Target, an ArsR family DNA-binding transcriptional regulator from Micrococcales: MDSALRALADPHRRAVLERLSQGPASAGELGALLPISQPAASRHLSVLRDAGLVAVEHDAQRRIYRLRPEPMAEIGDWLQQRQREWEHRFAALHTEIARGKKNRSS

Starting antibody Fv, with VH and VL each numbered sequentially: VH: QVQLQESGPGLVAPSQSLSITCTVSGFSLTRQIVNWVRQPPGKGLEWLGMIWFTGEIYYNSALKSRLSISKDNSKSQVFLKMNSLHTDDTARYYCARVYGSGFDYWGQGTTLTVSS VL: DIVLTQSPASLSASVGETVTITCRASGNIDDSLAWYQQKQGKSPQLLVYYANKLADGVPSRFSGSGSGTQYSLKINSLQPEDFGSYYCQHSSSSSVTFGGGTKLEIK

Here is the predicted structure of the unmutated complex.
Amino acid sequence: MDSALRALADPHRRAVLERLSQGPASAGELGALLPISQPAASRHLSVLRDAGLVAVEHDAQRRIYRLRPEPMAEIGDWLQQRQREWEHRFAALHTEIARGKKNRSS
Amino acid sequence: QVQLQESGPGLVAPSQSLSITCTVSGFSLTRQIVNWVRQPPGKGLEWLGMIWFTGEIYYNSALKSRLSISKDNSKSQVFLKMNSLHTDDTARYYCARVYGSGFDYWGQGTTLTVSS
Amino acid sequence: DIVLTQSPASLSASVGETVTITCRASGNIDDSLAWYQQKQGKSPQLLVYYANKLADGVPSRFSGSGSGTQYSLKINSLQPEDFGSYYCQHSSSSSVTFGGGTKLEIK
Repeated sequence: MDSALRALADPHRRAVLERLSQGPASAGELGALLPISQPAASRHLSVLRDAGLVAVEHDAQRRIYRLRPEPMAEIGDWLQQRQREWEHRFAALHTEIARGKKNRSS
Repeated sequence: QVQLQESGPGLVAPSQSLSITCTVSGFSLTRQIVNWVRQPPGKGLEWLGMIWFTGEIYYNSALKSRLSISKDNSKSQVFLKMNSLHTDDTARYYCARVYGSGFDYWGQGTTLTVSS
Repeated sequence: DIVLTQSPASLSASVGETVTITCRASGNIDDSLAWYQQKQGKSPQLLVYYANKLADGVPSRFSGSGSGTQYSLKINSLQPEDFGSYYCQHSSSSSVTFGGGTKLEIK
């Protein structure tokens, strides 16, 4: 999870992942989407691969990238769990405030 | 076929605002970065700003206080707004799409004249 | 901010000659450079990207070279249709800048 979160902190890498959520793409296609140098684009792809966020397959002389669903689902599940816990805590707090008001007025 | 086409008011008085629309076809604004560039008559190219498919927007720092870029993905349109126009803003305005270190497709451009 | 200094500002040459236009960056731009041709009254057309990659449909007599801070566009065996203005461009994730341009006139 830690390396995946660090990889997501960069806007170029988030842009690549957003494109890959729409389907697979070659390394060349991904690099050309961004207004940066070819070596910089390659480094971003390597960081995403090493963080486990994308998989690469070789098709002849092309490298085809696609999202790996497992790390993204893990991050998504973690965030949803925290949000549900906070909503439950706020609901419980609201009940305690209402109960405290009733007890005080008695 | 990839195409970009700018449309704008043509003639505007000083101190007023400019709105130009870039209509794209042959590609999706959910997958491509679009830039705005202008060229005063007889002069060079000046970058104005860009909007990423992620929604991030960057401006020429010298013009940032007067510029606003936005888009509507469903209409395939990118918008440029510029406030407080001067006669120096007279130029041909282009939209263009990113392809690596350059822009592979440009619109034909639309001319803005700022005059009383 | 990167500044691009393009030279010469104007150039006259005959058909069949070889010409070179240069673009100097104020700092290392890591080959994030493009070249454009612009004919009078027309939009710019991409010639070269990534400093040395020829765009689709561009004649092989055009070539880009350079690295770091020094870049060049070379036109071999100049043709009448090559006259016009030429611009270099640097792109980064947050900004774009253009060179001042070179006007190429055919004698």

All structures and binding effects here are computed estimates that await experimental confirmation.

VH Thr54Ile on the binder sends predicted binding far below that of the starting design, which serves as the running best. In CDR-H2, Thr54 rests against Ala15 and Glu18 on a target helix, whereas the variant has no reliably modelled binding position. Isoleucine keeps the branched shape but adds bulk and removes the hydroxyl, which may suit the neighbouring carboxylate poorly. Threonine stays.

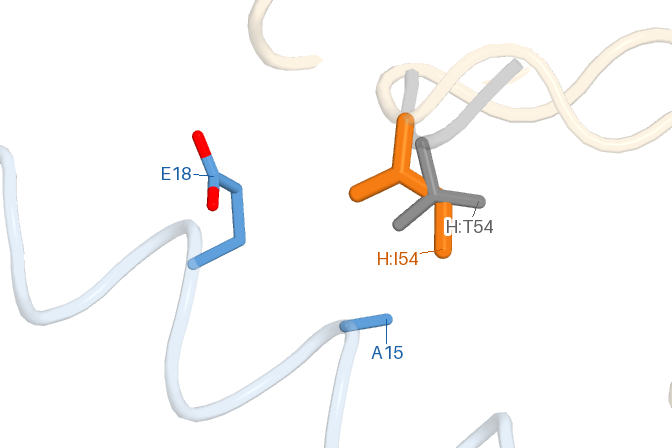
VH Thr54Ile beside target Ala15 and Glu18, with the old side chain gray, the new one orange and target residues blue. These views use one predicted model apiece and draw its polar contacts as dashes; the description keeps to bonds found in a majority of the models.

VH Gly100Asp + VL Ser92Val seems to hurt predicted binding severely. Gly100 in CDR-H3 shares a backbone hydrogen bond with target Ala32, while VL Ser92 only grazes target Pro35. The variant's placement is uncertain. So close a backbone approach may leave no room for aspartate, but neither mutation is tested alone, and both are dropped.

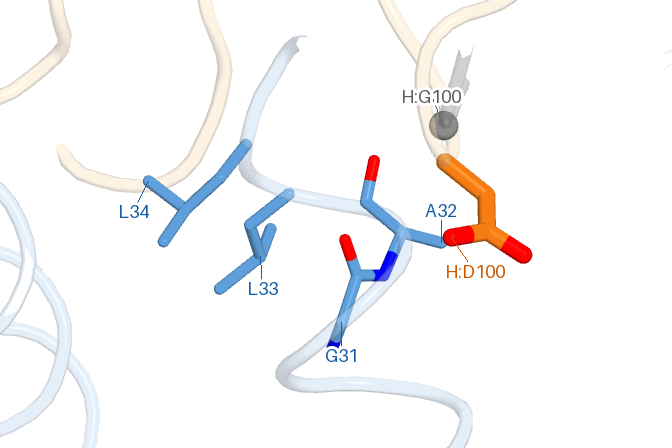
VH Gly100Asp, overlaid on the earlier pose, with target Gly31 through Leu34.

For VL Tyr50Leu + VL Ser93Leu, the computed binding outlook is strongly negative. Tyr50 hydrogen-bonds to the backbone of target Gly31 and leans on target Gln38, and Ser93 meets target His12. No dependable complex emerges with the two leucines. The first cannot supply tyrosine's hydrogen bond and the second may crowd the histidine, so either could be responsible. Neither is kept.

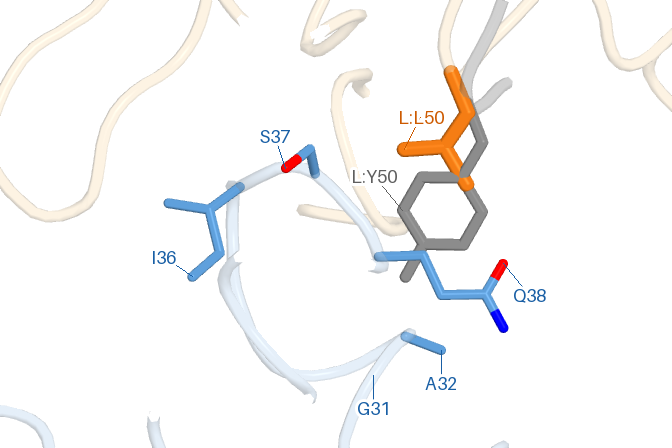
VL Tyr50Leu near target Gly31, Ser37 and Gln38.

The binder is next altered by VL Asp30Ala, and its predicted grip on the target loosens greatly. Asp30 in CDR-L1 touches target Ser37 and hydrogen-bonds to it. Alanine's methyl group cannot make that bond, which may be why the variant finds no clear seat on the target. Aspartate remains.

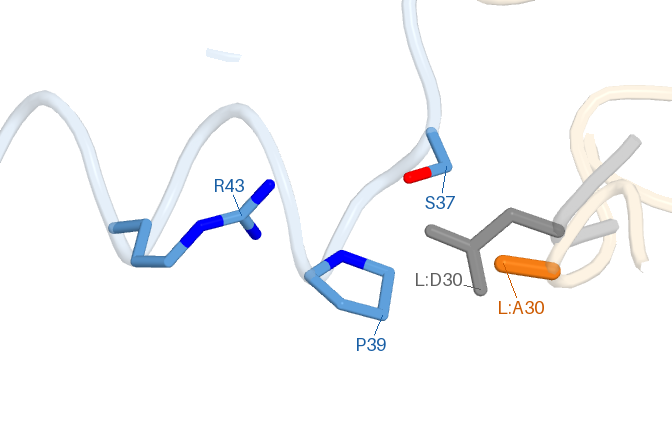
VL Asp30Ala with target Ser37, Pro39 and Arg43.

Expected binding after VL Ser93Ile is far worse than that of the running best. The small serine in CDR-L3 lies against target His12, and with isoleucine the complex is no longer well defined. Like the earlier variant containing leucine here, this one is set aside, suggesting that the site has little room for a large hydrophobic group.

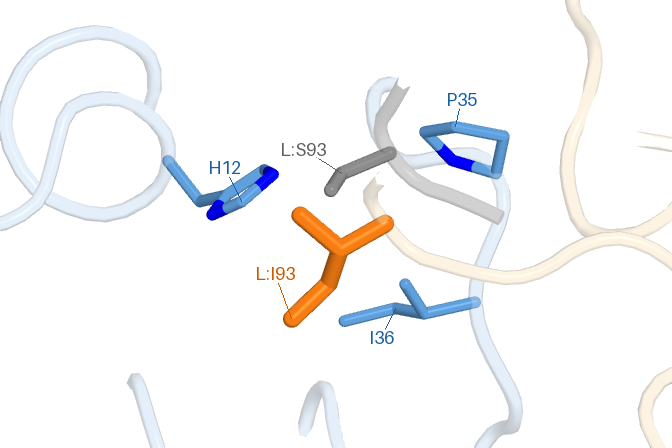
VL Ser93Ile with target His12, Pro35 and Ile36.

The sequence containing VH Ile33Met is predicted to bind much more loosely. Ile33 in CDR-H1 makes a hydrophobic contact with target Leu34, but the variant cannot be placed with confidence. Methionine is also nonpolar, so the preference probably concerns shape: a compact, branched side chain may fit where a longer, flexible one does not. Isoleucine is retained.

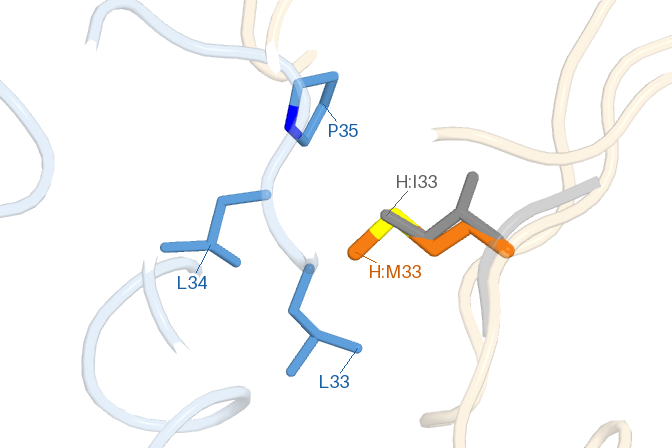
VH Ile33Met beside target Leu33, Leu34 and Pro35.

With VH Ile33Leu + VL Tyr50His on the binder, computed binding is sharply down against the running best. The original residues engage target Leu34 on the VH side and target Gly31 and Gln38 on the VL side; the new contacts are unresolved. Leucine shifts the branch point, and histidine may fall short of the backbone that tyrosine reaches. Their effects cannot be separated, and both are discarded.

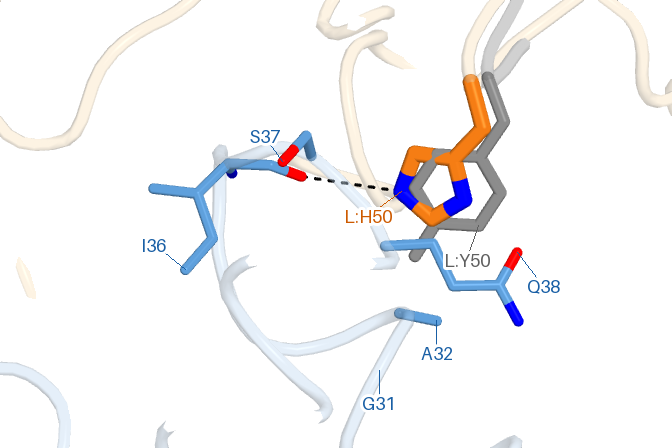
VL Tyr50His near target Gly31, Ser37 and Gln38.

VH Tyr99Phe + VL Ser91Glu appears to do great harm to predicted binding. Tyr99 lies against target Ala32 and Ser91 against target Pro35, and the variant yields no trustworthy arrangement. Burying a charge beside the nonpolar proline ring is a plausible cost, although losing the tyrosine hydroxyl may also matter. The starting design remains the running best.

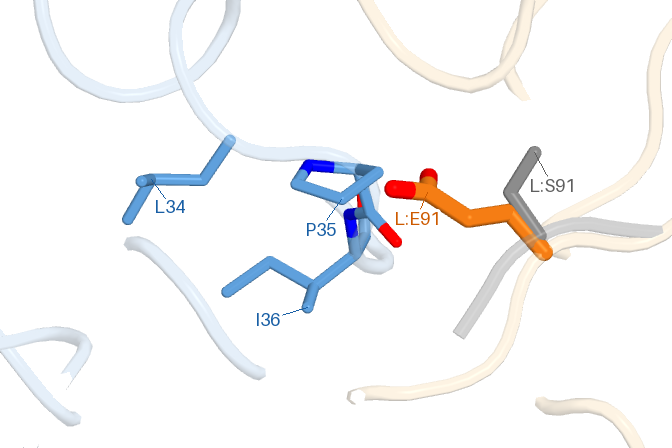
VL Ser91Glu, overlaid on the earlier pose, with target Leu34, Pro35 and Ile36.

For VL Ser93Gly, the computed binding outlook is positive. Serine's contact with target His12 gives way to a hydrogen bond between the backbones of Gly93 and target Pro35. Elsewhere, VH Trp52 gains contact with target Pro11, and VL Asp30 with target Pro39. Glycine's small size and flexibility probably let the loop approach more closely, consistent with the poor showing of bulky residues here. This variant becomes the running best.

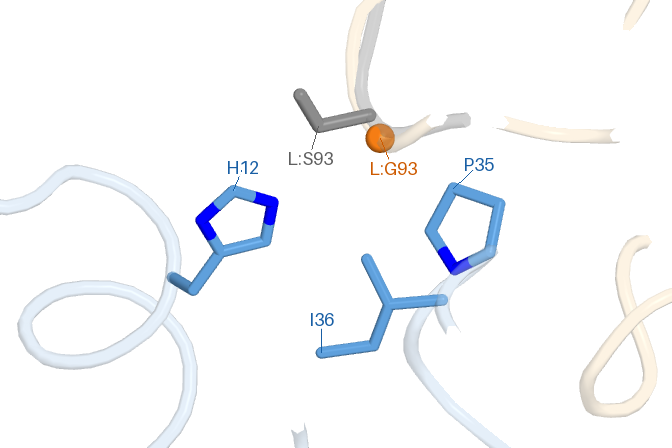
VL Ser93Gly with target His12, Pro35 and Ile36.

When the binder is altered by VH Trp52Ile, its modelled grip slackens drastically. The broad indole in CDR-H2 spans target Pro11, His12 and Ala15 on the helix and Pro35 on the loop. Isoleucine presumably cannot bridge both surfaces, and the variant has no settled orientation. Tryptophan stays.

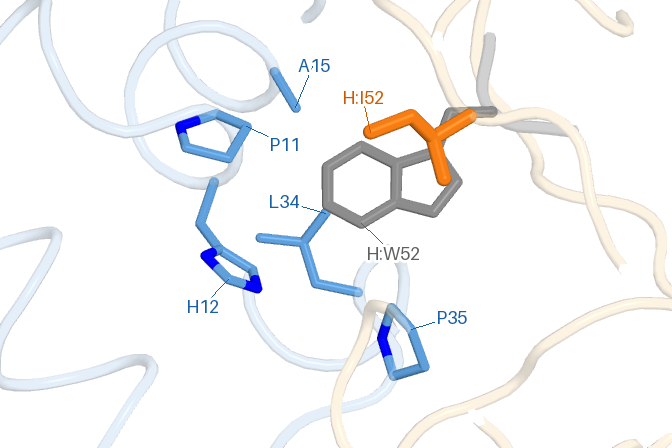
VH Trp52Ile, overlaid on the earlier pose, with target Pro11, His12, Ala15, Leu34 and Pro35.

Predicted binding after VL Asp30Tyr is worse than that of the running best. By now Asp30 hydrogen-bonds to target Ser37, touches target Pro39 and forms a salt bridge with target Arg43. Tyrosine merely brushes the serine and proline. Losing both the charge pairing and the hydrogen bond likely explains the decline, and the mutation is dropped.

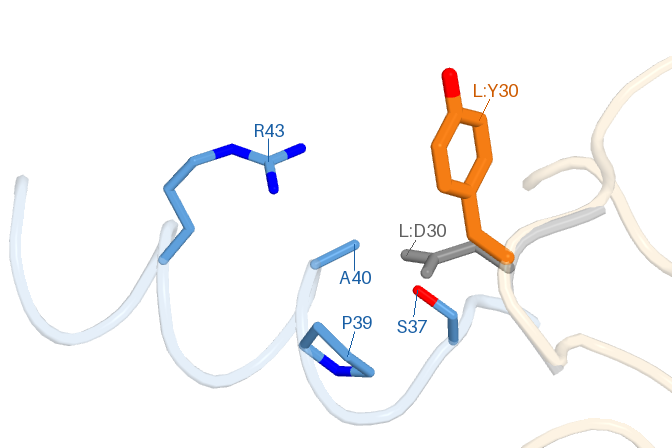
VL Asp30Tyr with target Ser37, Pro39, Ala40 and Arg43.

The sequence containing VL Ser94Pro is expected to bind more tightly. Neither residue makes lasting contact with the target, so direct contacts do not explain the gain, though VH Glu56 newly reaches target Pro11. Proline restricts the backbone and may steady CDR-L3 next to the flexible Gly93. It joins that glycine in the running best.

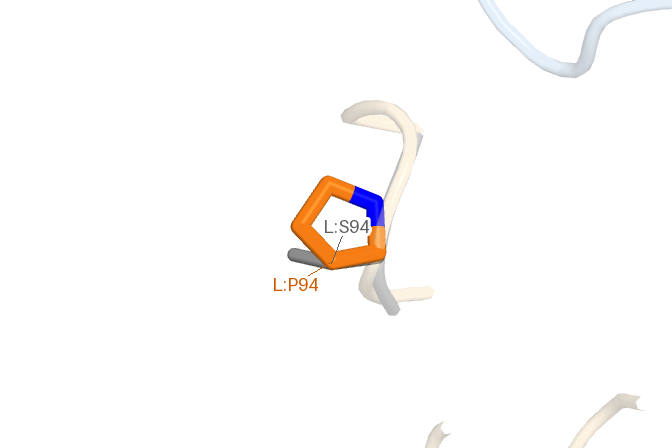
VL Ser94Pro, with no target residue close enough to be drawn.

VH Val98Leu + VL Lys53Asn on the binder raises predicted binding above the running best. Leu98, like valine, nestles against target Leu34 and Pro35. Lys53 only skims target Gln38, and asparagine makes no persistent contact. Meanwhile, VH Phe53 trades target Glu18 for Leu34, and VH Ser101 gains a hydrogen bond to the backbone of target Ile36. The larger leucine may fill the hydrophobic space more fully, but the credit belongs to the pair, and both are carried forward.

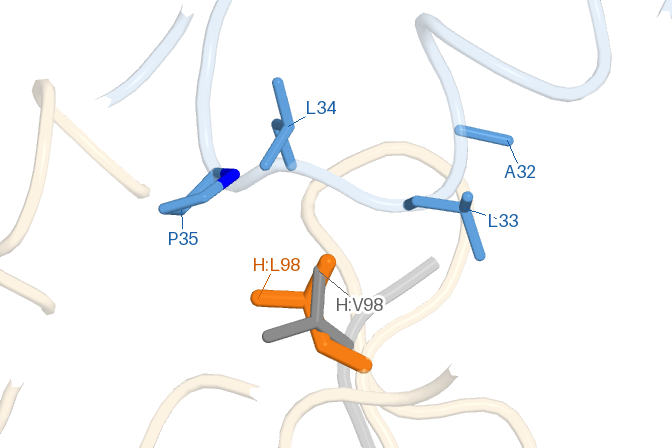
VH Val98Leu with target Ala32 through Pro35.

VH Leu98Asp seems to damage computed binding badly. Leucine's partners, target Leu34 and Pro35, have nonpolar side chains that offer a carboxylate no compensation for shedding its water. That probably explains why no convincing complex is modelled. Leucine is kept.

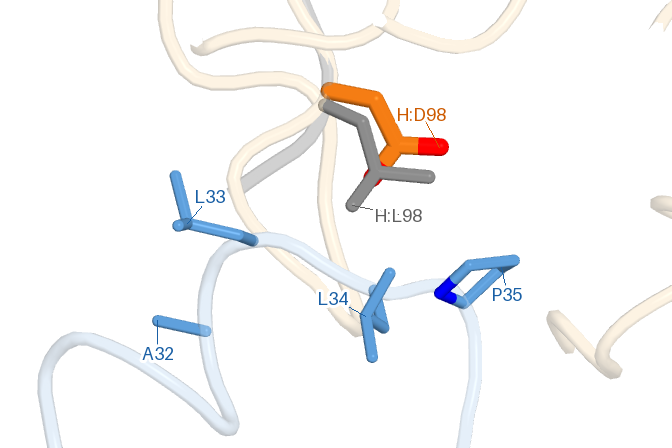
VH Leu98Asp, overlaid on the earlier pose, with target Ala32 through Pro35.

For VH Trp52Asn + VH Leu98Trp, the predicted binding outlook is strongly negative. Both original residues press on target Leu34 and Pro35, and Trp52 also covers the helix; the variant's binding geometry is undetermined. Asparagine gives up a wide aromatic surface, while tryptophan may overfill position 98. Either could account for the loss, and neither is adopted.

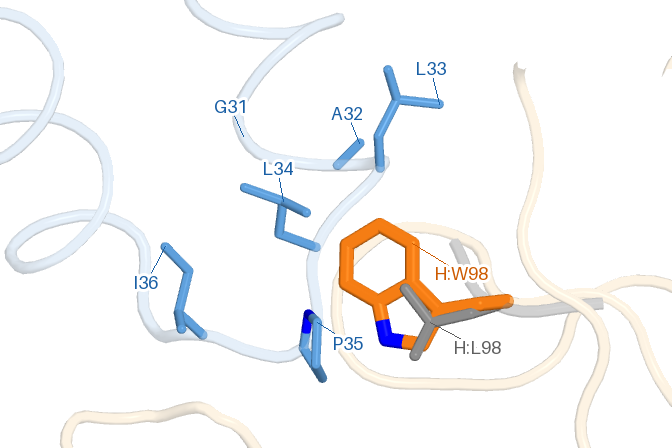
VH Leu98Trp, overlaid on the earlier pose, with target Gly31 through Ile36.

The overall best design carries VH Val98Leu + VL Lys53Asn + VL Ser93Gly + VL Ser94Pro. Its interface is modelled with confidence, and its predicted binding is far better than at the start.

Final sequence: VH: QVQLQESGPGLVAPSQSLSITCTVSGFSLTRQIVNWVRQPPGKGLEWLGMIWFTGEIYYNSALKSRLSISKDNSKSQVFLKMNSLHTDDTARYYCARLYGSGFDYWGQGTTLTVSS VL: DIVLTQSPASLSASVGETVTITCRASGNIDDSLAWYQQKQGKSPQLLVYYANNLADGVPSRFSGSGSGTQYSLKINSLQPEDFGSYYCQHSSGPSVTFGGGTKLEIK

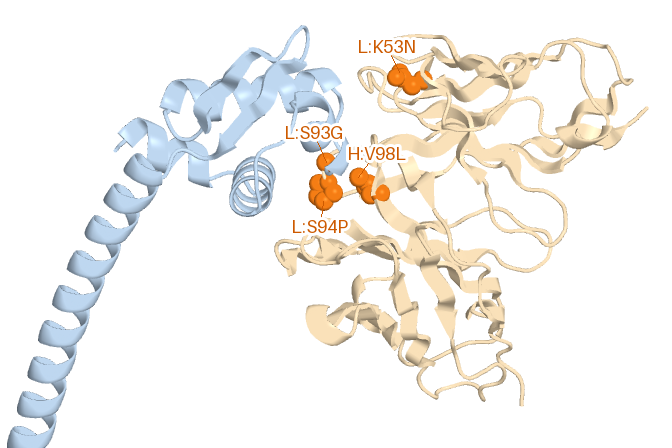
The whole final complex, with the target pale blue, the binder pale orange and side chains that differ from the start as orange spheres.

The predictions favor a binder that surrounds target Leu34 and Pro35 with well-fitted hydrophobic groups: isoleucine at VH 33, methionine at VH 50, a medium aliphatic residue at VH 98, and a tryptophan at VH 52 that also reaches the helix. Around this core, they favor small residues that hydrogen-bond to the target backbone, with VH Gly100, VL Gly93 and VH Ser101 meeting target Ala32, Pro35 and Ile36 respectively, along with a proline at VL 94.

At the rim, they favor polar groups: VH Thr54 beside target Glu18, VL Tyr50 against target Gln38, and the untested VH Glu56 paired with target Arg14. Aspartate is preferred to alanine or tyrosine at VL 30, although it is not among the final model's contacts. The changes to avoid are charge against the hydrophobic core, bulk at VL 93, a smaller side chain at VH 52, and even mild reshaping at VH 33 or VH 54.